# Fitting a helical minibinder to an ankyrin repeat protein

How can a small helical protein fit a surface that mixes oily patches with charged side chains? This site, on an ankyrin repeat protein from Legionella oakridgensis, sets aromatic and aliphatic groups beside arginines and acids. A binder must cover nonpolar surface without leaving buried charges unpaired.

Target sequence: MRLVEAASKNDWPAVDGILSLSQVIPQRELDEALQKASEEGFSDIVKRMLADKRANPAACSFQAREFAISPAVTDSYALQMACYKGHDKVVALLLDDGRSDASVDNFRCIRLAAQMNHAAVVRILDAYLSARQIPYKPKIGTALTEKIEGVIDHSVEVMPRYETTFAVC

Starting binder, 67 residues: SRLAERQRELARLEGAMRRLKRRERQVAASGGLTRKAAAEFLKKKVFLQMSIDDTRQEVADLEAALQ

Computed backbone of the complex, before any changes:
């Protein structure tokens, strides 16, 4: 798992070298490396891997099977982990890429971000879903909607600059 | 049936939560519950609990539809 190890260490030159020189990389290794880099918040690694296109950011978690808490398959696991960990730059990269599903598992991405009080991620996800006219709030209920609105209202906002195809409020 | 499938999934998820909590207690009892290990257990419990809650709601909705 040379690519996963390099990505886990935030070793951009090694990741770039492996992606540039290796013609056949197992799909699981590609997907796990992207998932690990996303969970750790290594945004330069994530950006490089998304540009390569071979990794599937919508892939499920492979580790969940090992703990027998699968098959609650967690589609778009990279995005869900970035939201859980509060890595707003990674979230923006994954959403702009377009292959991750922010609506998966009853909008778990924004629910995770809100539960963990990651205001920047909540704002990015709320802006993304609003721009696409996806009415997520009726689906997640009043209590969690109030939590999301409270997280947004209590945050000290820094206007982040993201290269995205959607407006961030 | 879809209801029976969802009920089996719920039972499996609830069992997985019990096993996860037991493992956490065992690690804590052995003195191995480092900050990193505790963070990993918390992550797994949060994700699993959300799956349980969603599946419970789905079962409840399916049961209501049969009345």
């Amino acid at each position: 798992m040379r690519l996963v190890e390099a990505a886990s260490k935030n070793d951009w030159p090694a990741v770039d070298g492996i992606l540039s020189l290796s013609q056949v990389i197992p799909q699981r290794e590609l997907d796990e490396a992207l998932q690990k880099a996303s969970e750790e918040g290594f945004s330069d690694i994530v950006k490089r891997m998304l540009a390569d296109k071979r990794a599937n950011p919508a892939a499920c978690s492979f580790q969940a099977r090992e703990f027998a808490i699968s098959p609650a398959v967690t589609d778009s696991y990279a995005l869900q982990m970035a939201c859980y960990k509060g890595h707003d730059k990674v979230v923006a990269l994954l959403l702009d890429d377009g292959r991750s599903d922010a609506s998966v598992d009853n909008f778990r991405c924004i629910r995770l971000a809100a539960q963990m009080n990651h205001a920047a991620v909540v704002r990015i996800l709320d802006a993304y879903l609003s721009a696409r006219q996806i009415p997520y709030k009726p689906k997640i209920g009043t209590a969690l909607t109030e939590k999301i609105e409270g997280v947004i209202d209590h945050s000290v906002e820094v206007m982040p600059r993201y290269e995205t195809t959607f407006a961030v409020c | 049936s879809r209801l029976a499938e969802r009920q089996r999934e719920l039972a499996r998820l609830e069992g997985a939560m019990r096993r996860l909590k037991r493992r956490e207690r065992q690690v804590a009892a052995s003195g191995g519950l480092t900050r990193k290990a505790a963070a990993e257990f918390l992550k797994k419990k949060v994700f699993l609990q959300m799956s349980i809650d969603d599946t419970r709601q789905e079962v409840a909705d399916l049961e209501a539809a049969l009345q």

All structures and outcomes here come from computation, not experiment. Every change is made in the binder, starting from the baseline, the best design so far.

## Design 1: L13Q, E40K, L42H, M50V

On the first helix, L13 grazes target I69 and A72. On the second, E40 sits near the like-charged target E39, L42 brushes target Y84, and M50 rests on target R108, R111, L112 and Q115. Does this design bind more tightly or more loosely?

Result: More tightly, by prediction, and it becomes the baseline. The pose shifts. H42 hydrogen-bonds to target Y84 and packs against it and M116, while V50 keeps methionine's partners and adds a backbone hydrogen bond to R111. Q13 and K40 make no steady contact. Better fit and less repulsion may both contribute.

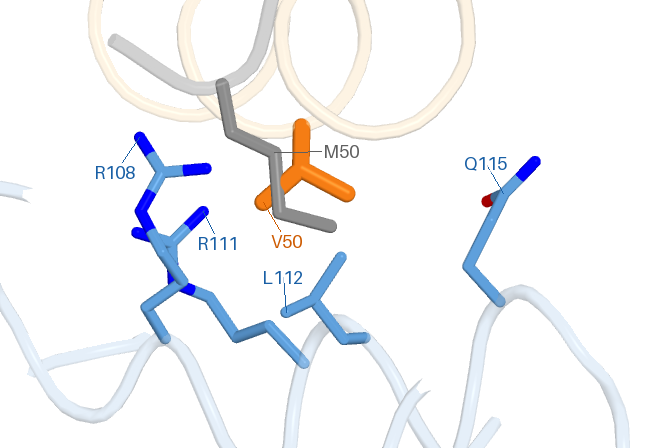
M50V beside target R108, R111, L112 and Q115, with the old side chain gray, the new one orange and target residues blue. These views use one predicted model apiece and draw its polar contacts as dashes; the text counts only contacts that most of the models share.

## Design 2: K44V, F47L, V50N, D54S

K44 lies against target E66 and F67, and F47 nestles among target F67, Y77, Q80, M81, Y84 and L112. V50 covers target L112, and D54 touches target N106 and R111. Is binding lost?

Result: Yes, predicted binding declines sharply. L47 misses target Y84 and L112, N50 hydrogen-bonds to target R111 and Q115, and the shifted pose separates H42 from its partners. Less nonpolar bulk at the center is a plausible cause.

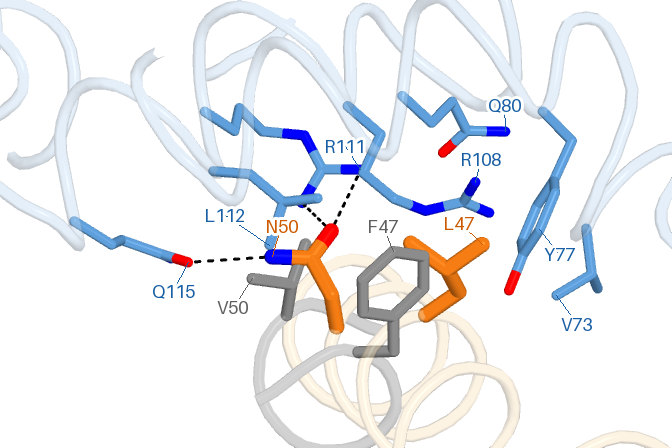
F47L and V50N near target Y77, Q80, R108, R111 and L112.

## Design 3: A39G, K43Y, F47H, L48A

K43 forms a salt bridge with target E39 and lies along F67, M81 and Y84, beside the binder's F47. A39 skims target Y84, and L48 skims target A68 and I69. Is this a stronger binder?

Result: No, it is predicted to be far weaker, with no reliable placement on the target. Losing lysine's charge and making the central ring polar could both hurt.

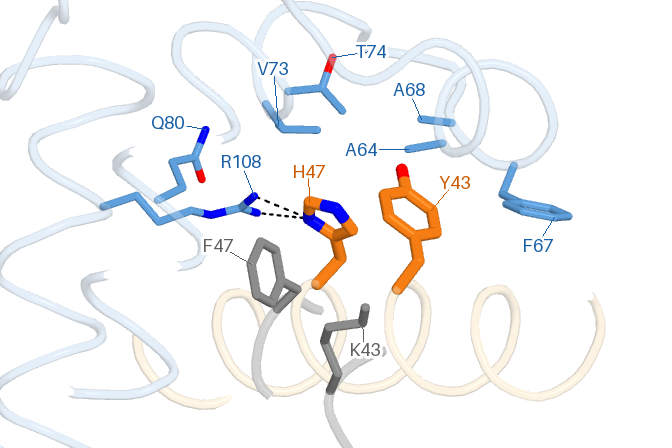
F47H and K43Y with target F67, T74, Q80 and R108.

## Design 4: K40R, K43R, K44E, L48F

K40 has no steady partner and L48 only slight ones. K43 pairs with target E39, and K44 touches target E66 and F67. Does the hold tighten or loosen?

Result: The predicted hold loosens greatly, and the pose is uncertain. E44 might be repelled by target E66, though no change is tested alone.

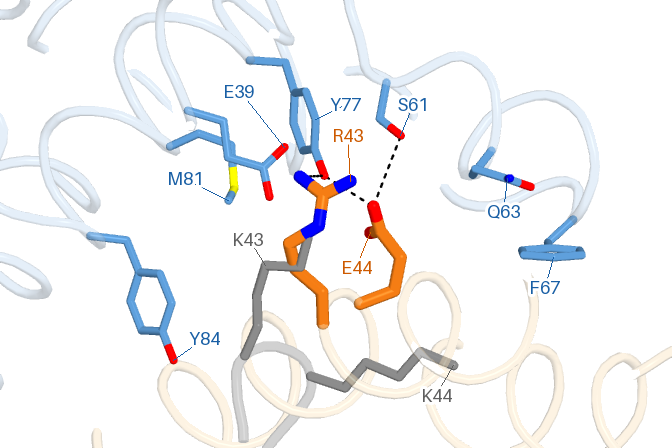
K43R and K44E near target E39, Q63, F67 and Y84.

## Design 5: A39T, V46Y

A39 lightly touches target Y84, while V46 fits against target Y84 and M116. Does binding suffer?

Result: Yes, heavily in the prediction, and no convincing complex emerges. Tyrosine may be too large for the space valine fills.

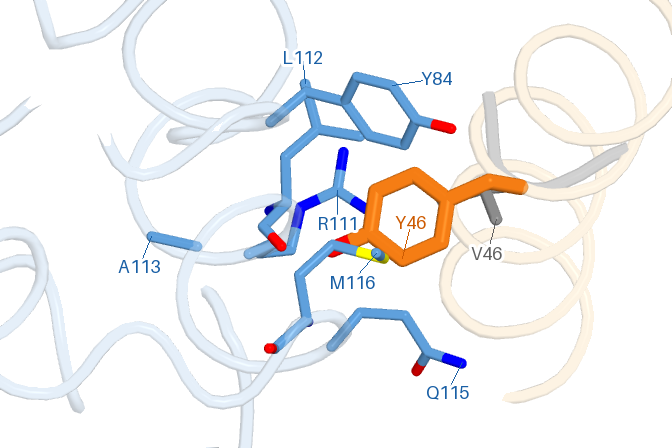
V46Y laid onto the baseline pose, beside target Y84, L112 and M116.

## Design 6: A39G, V50P

A39 sits at the edge of target Y84. V50 packs around target L112 and hydrogen-bonds through its backbone to R111. Is the variant stronger?

Result: No, it is computed to be much weaker. P50 only grazes target R108 and R111, although D54 gains a salt bridge to R111. Proline and glycine both tend to destabilize helices, which may compound the lost packing.

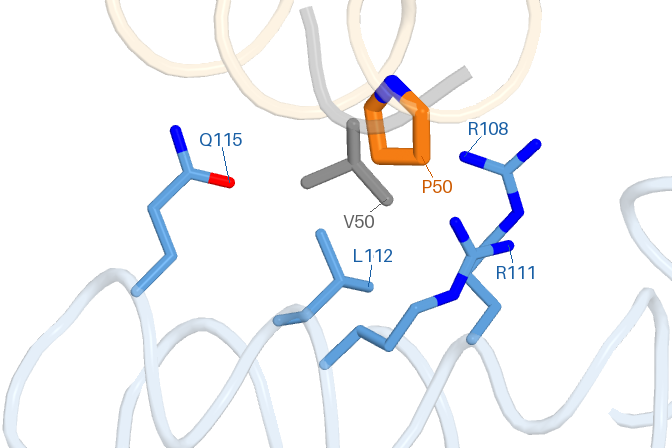
V50P facing target R108, R111, L112 and Q115.

## Design 7: R23A, V50M

R23, on the first helix, has no steady target contact. V50 touches target R108, R111, L112 and Q115. Is binding tighter or looser?

Result: Looser, the model predicts. M50 keeps those neighbors but loses the backbone hydrogen bond, and V46 parts from target M116 and F47 from Y77. Compact valine probably seats the helix better, though R23A may also matter.

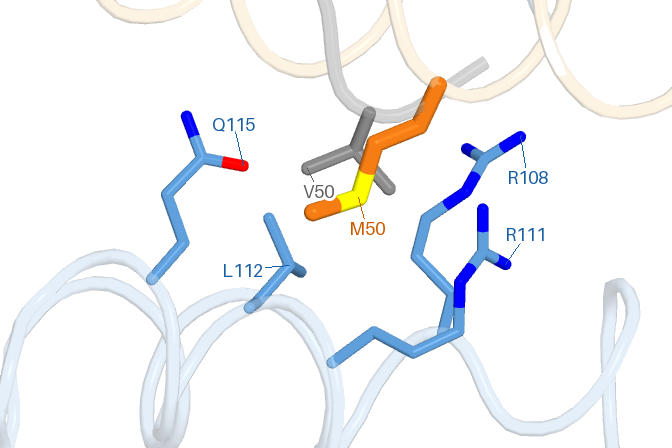
V50M against target R108, R111, L112 and Q115.

## Design 8: R12I, A16I, K43R, F47Y

R12 and A16 brush target A68. K43 and F47 both lie on target F67, M81 and Y84. Is binding lost?

Result: Yes, predicted binding falls steeply, leaving no dependable pose. An added hydroxyl at 47 or a bulkier charged group at 43 may not fit this closely packed region.

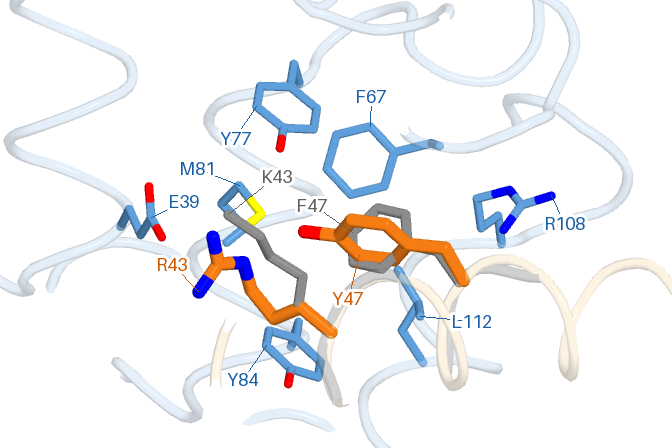
F47Y and K43R laid onto the baseline pose, among target E39, F67, M81, Y84 and L112.

## Design 9: S51Q, D54Q

S51 hydrogen-bonds to target R108. D54 touches target N106 and R111, close to the like-charged D105. Does this pair make a stronger binder?

Result: No, a far weaker one is predicted, and its position is unresolved. Neutral glutamines may poorly complement these arginines, but no reliable contacts are available to check.

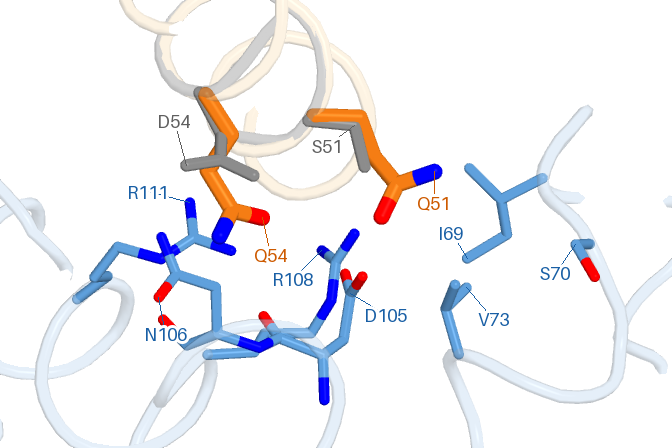
D54Q and S51Q laid onto the baseline pose, near target D105, N106, R108 and R111.

## Design 10: R12E, K40Q

R12 only skims target A68, and K40 has no lasting partner. Does the binder hold more tightly or more loosely?

Result: More loosely, as modelled. E12 grazes target I69 and Q40 stays unpaired, while H42 loses packing with target Y84, K43 with F67, and F47 with Q80. The changed residues' own contacts do not explain this.

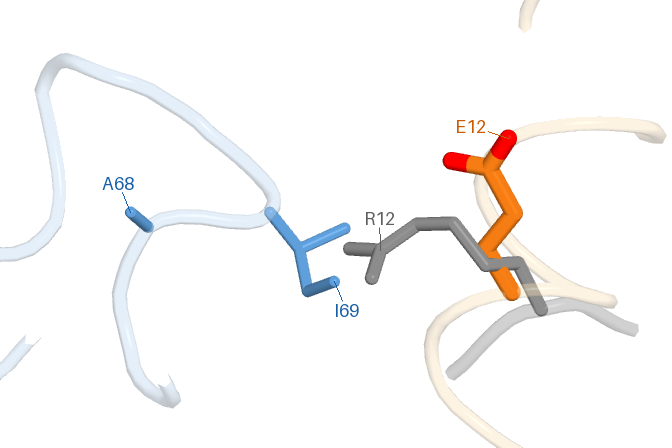
R12E beside target A68 and I69.

## Design 11: L48I, S51L

L48 brushes target A68 and I69, and S51 hydrogen-bonds to target R108. Does binding decline?

Result: Yes, by a large predicted margin. L51 leans on R108 without a hydrogen bond, I48 has no steady contact, and the binder moves, pulling H42 off target Y84 and M116. The arginine may need a small polar partner.

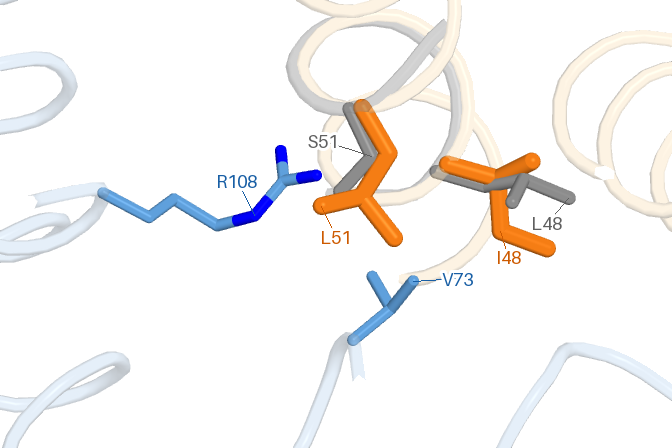
S51L and L48I with target V73 and R108, the old binder laid onto the new pose.

## Design 12: S51D, D54M

S51 again starts hydrogen-bonded to target R108, with D54 against target N106 and R111 and near D105. Is this binder stronger?

Result: Yes, it is predicted to be stronger and becomes the baseline. D51 forms salt bridges with target R108 and R111, while M54 keeps N106 and R111 and reaches I140 and L144. K43 trades its salt bridge to target E39 for a hydrogen bond to Y77. The acid seems better placed at 51, freeing 54 to cover nonpolar surface.

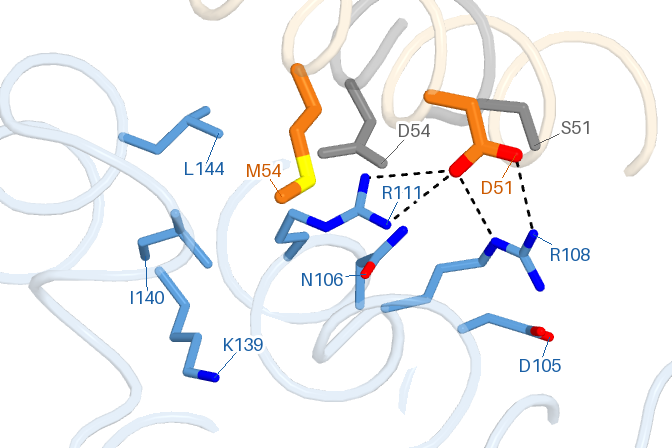
D54M and S51D among target N106, R108, R111, I140 and L144.

## Design 13: H42N, M54A

H42 hydrogen-bonds to target Y84 and touches M116. M54 spans target N106, R111, I140 and L144. Is binding tighter or looser?

Result: Looser, in the calculation. N42 only just reaches target Y84, and A54 only just reaches R111. Both side chains are probably too short.

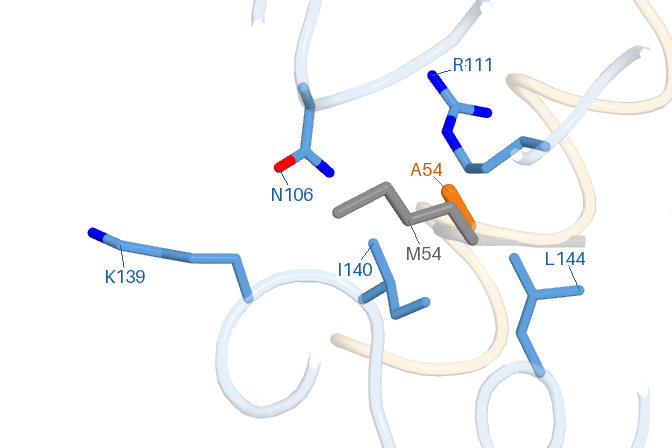
M54A near target N106, R111, I140 and L144.

## Design 14: H42L, V50M

H42 engages target Y84 and M116, and V50 sits among target R108, R111, L112 and Q115. Is binding lost when both revert to their starting residues?

Result: Yes, predicted binding drops sharply. L42 makes no steady contact, and M50 slides toward target M81 and Y84. In the shifted pose, D51 loses target R111 and M54 loses L144, suggesting that H42 and V50 together keep the helix aligned.

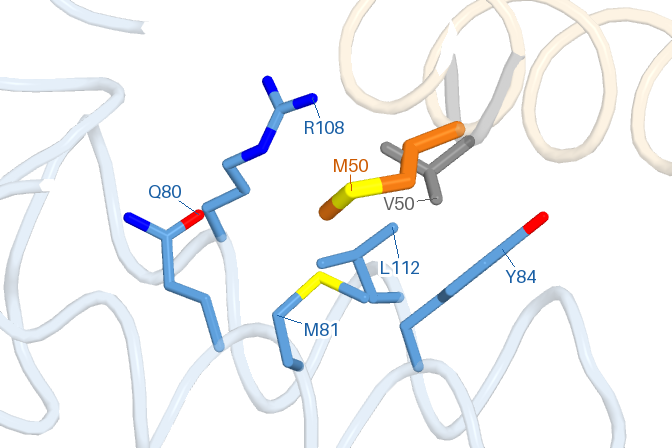
V50M with target M81, Y84 and L112, the old binder laid onto the new pose.

## Design 15: K44H, D53E

K44 rests on target F67, and D53 falls just short of firm contact with target Q115 and K147. Is the variant stronger?

Result: Yes, stronger by prediction, making it the baseline. H44 packs against target I69, and E53 touches target L144 and forms a salt bridge with K147, probably thanks to its extra length. The first helix's R23 and V27 also settle onto target F67.

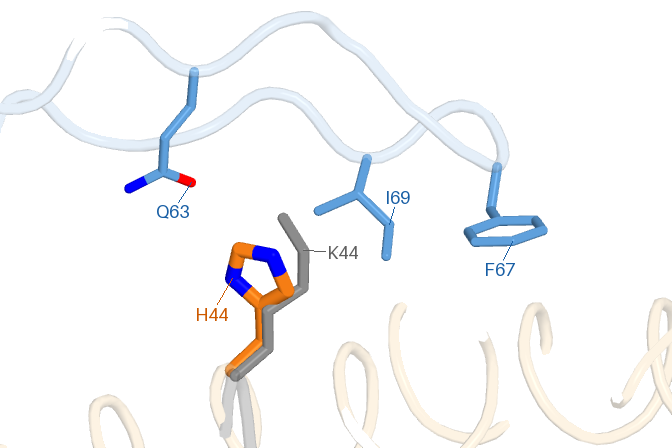
K44H beside target Q63, F67 and I69.

## Design 16: V50Q, M54H

V50 packs on target R108, R111, L112 and Q115, and M54 extends to target I140 and L144. Does binding tighten or loosen?

Result: It is predicted to loosen greatly. Q50 keeps its backbone bond to target R111 but packs only on L112. H54 hydrogen-bonds to target N106 yet misses L144. Polar groups apparently cannot replace the lost nonpolar coverage.

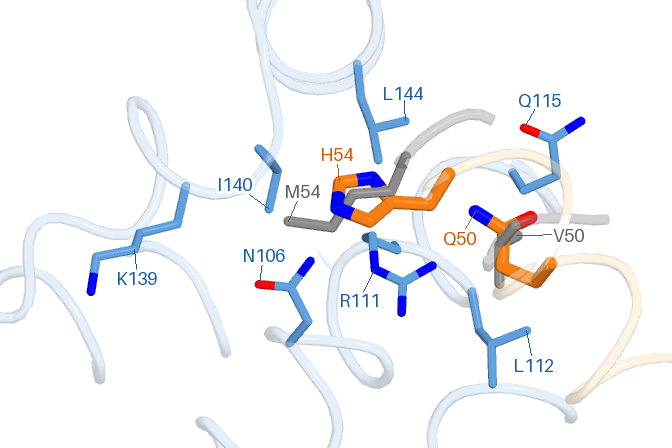
M54H and V50Q near target N106, R111, L112, I140 and L144.

## What this target wants from a binder

Design 15 is the best overall, carrying L13Q, E40K, L42H, K44H, M50V, S51D, D53E and D54M. Its modelled interface is confident, and its predicted binding is far better than the starting binder's.

Final sequence: SRLAERQRELARQEGAMRRLKRRERQVAASGGLTRKAAAKFHKHKVFLQVDIEMTRQEVADLEAALQ

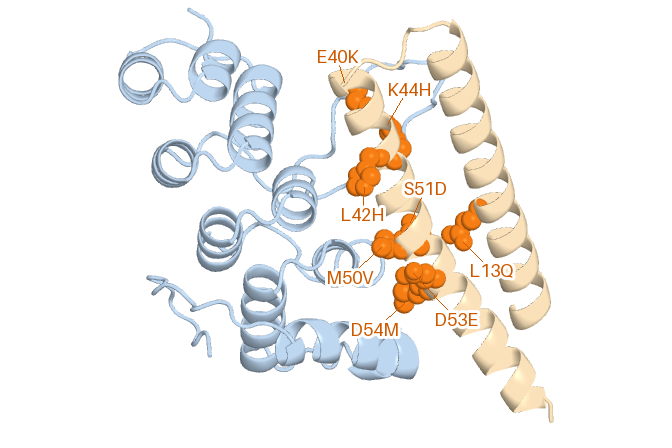
The final complex, target pale blue and binder pale orange, with side chains that differ from the start as orange spheres.

Because the changes come in groups, single-position preferences are inferences. The predictions favor a nonpolar core on the binder's second helix: F47 among target M81, Y84 and L112, flanked by compact valines at 46 and 50. Beside it, they favor H42 hydrogen-bonding to target Y84 and K43 lying along M81 and Y84.

Farther along, they favor an acid at 51 for target R108 and R111, a longer acid at 53 for K147, and a long nonpolar side chain at 54 for I140 and L144. On the other flank, binder R23, V27, F41 and H44 cover target F67 and I69, while K40 pairs with target E66.

The predictions disfavor designs that replace F47 or K43, enlarge V46, put proline or a polar residue at 50, put leucine or glutamine at 51, or shorten H42 and M54.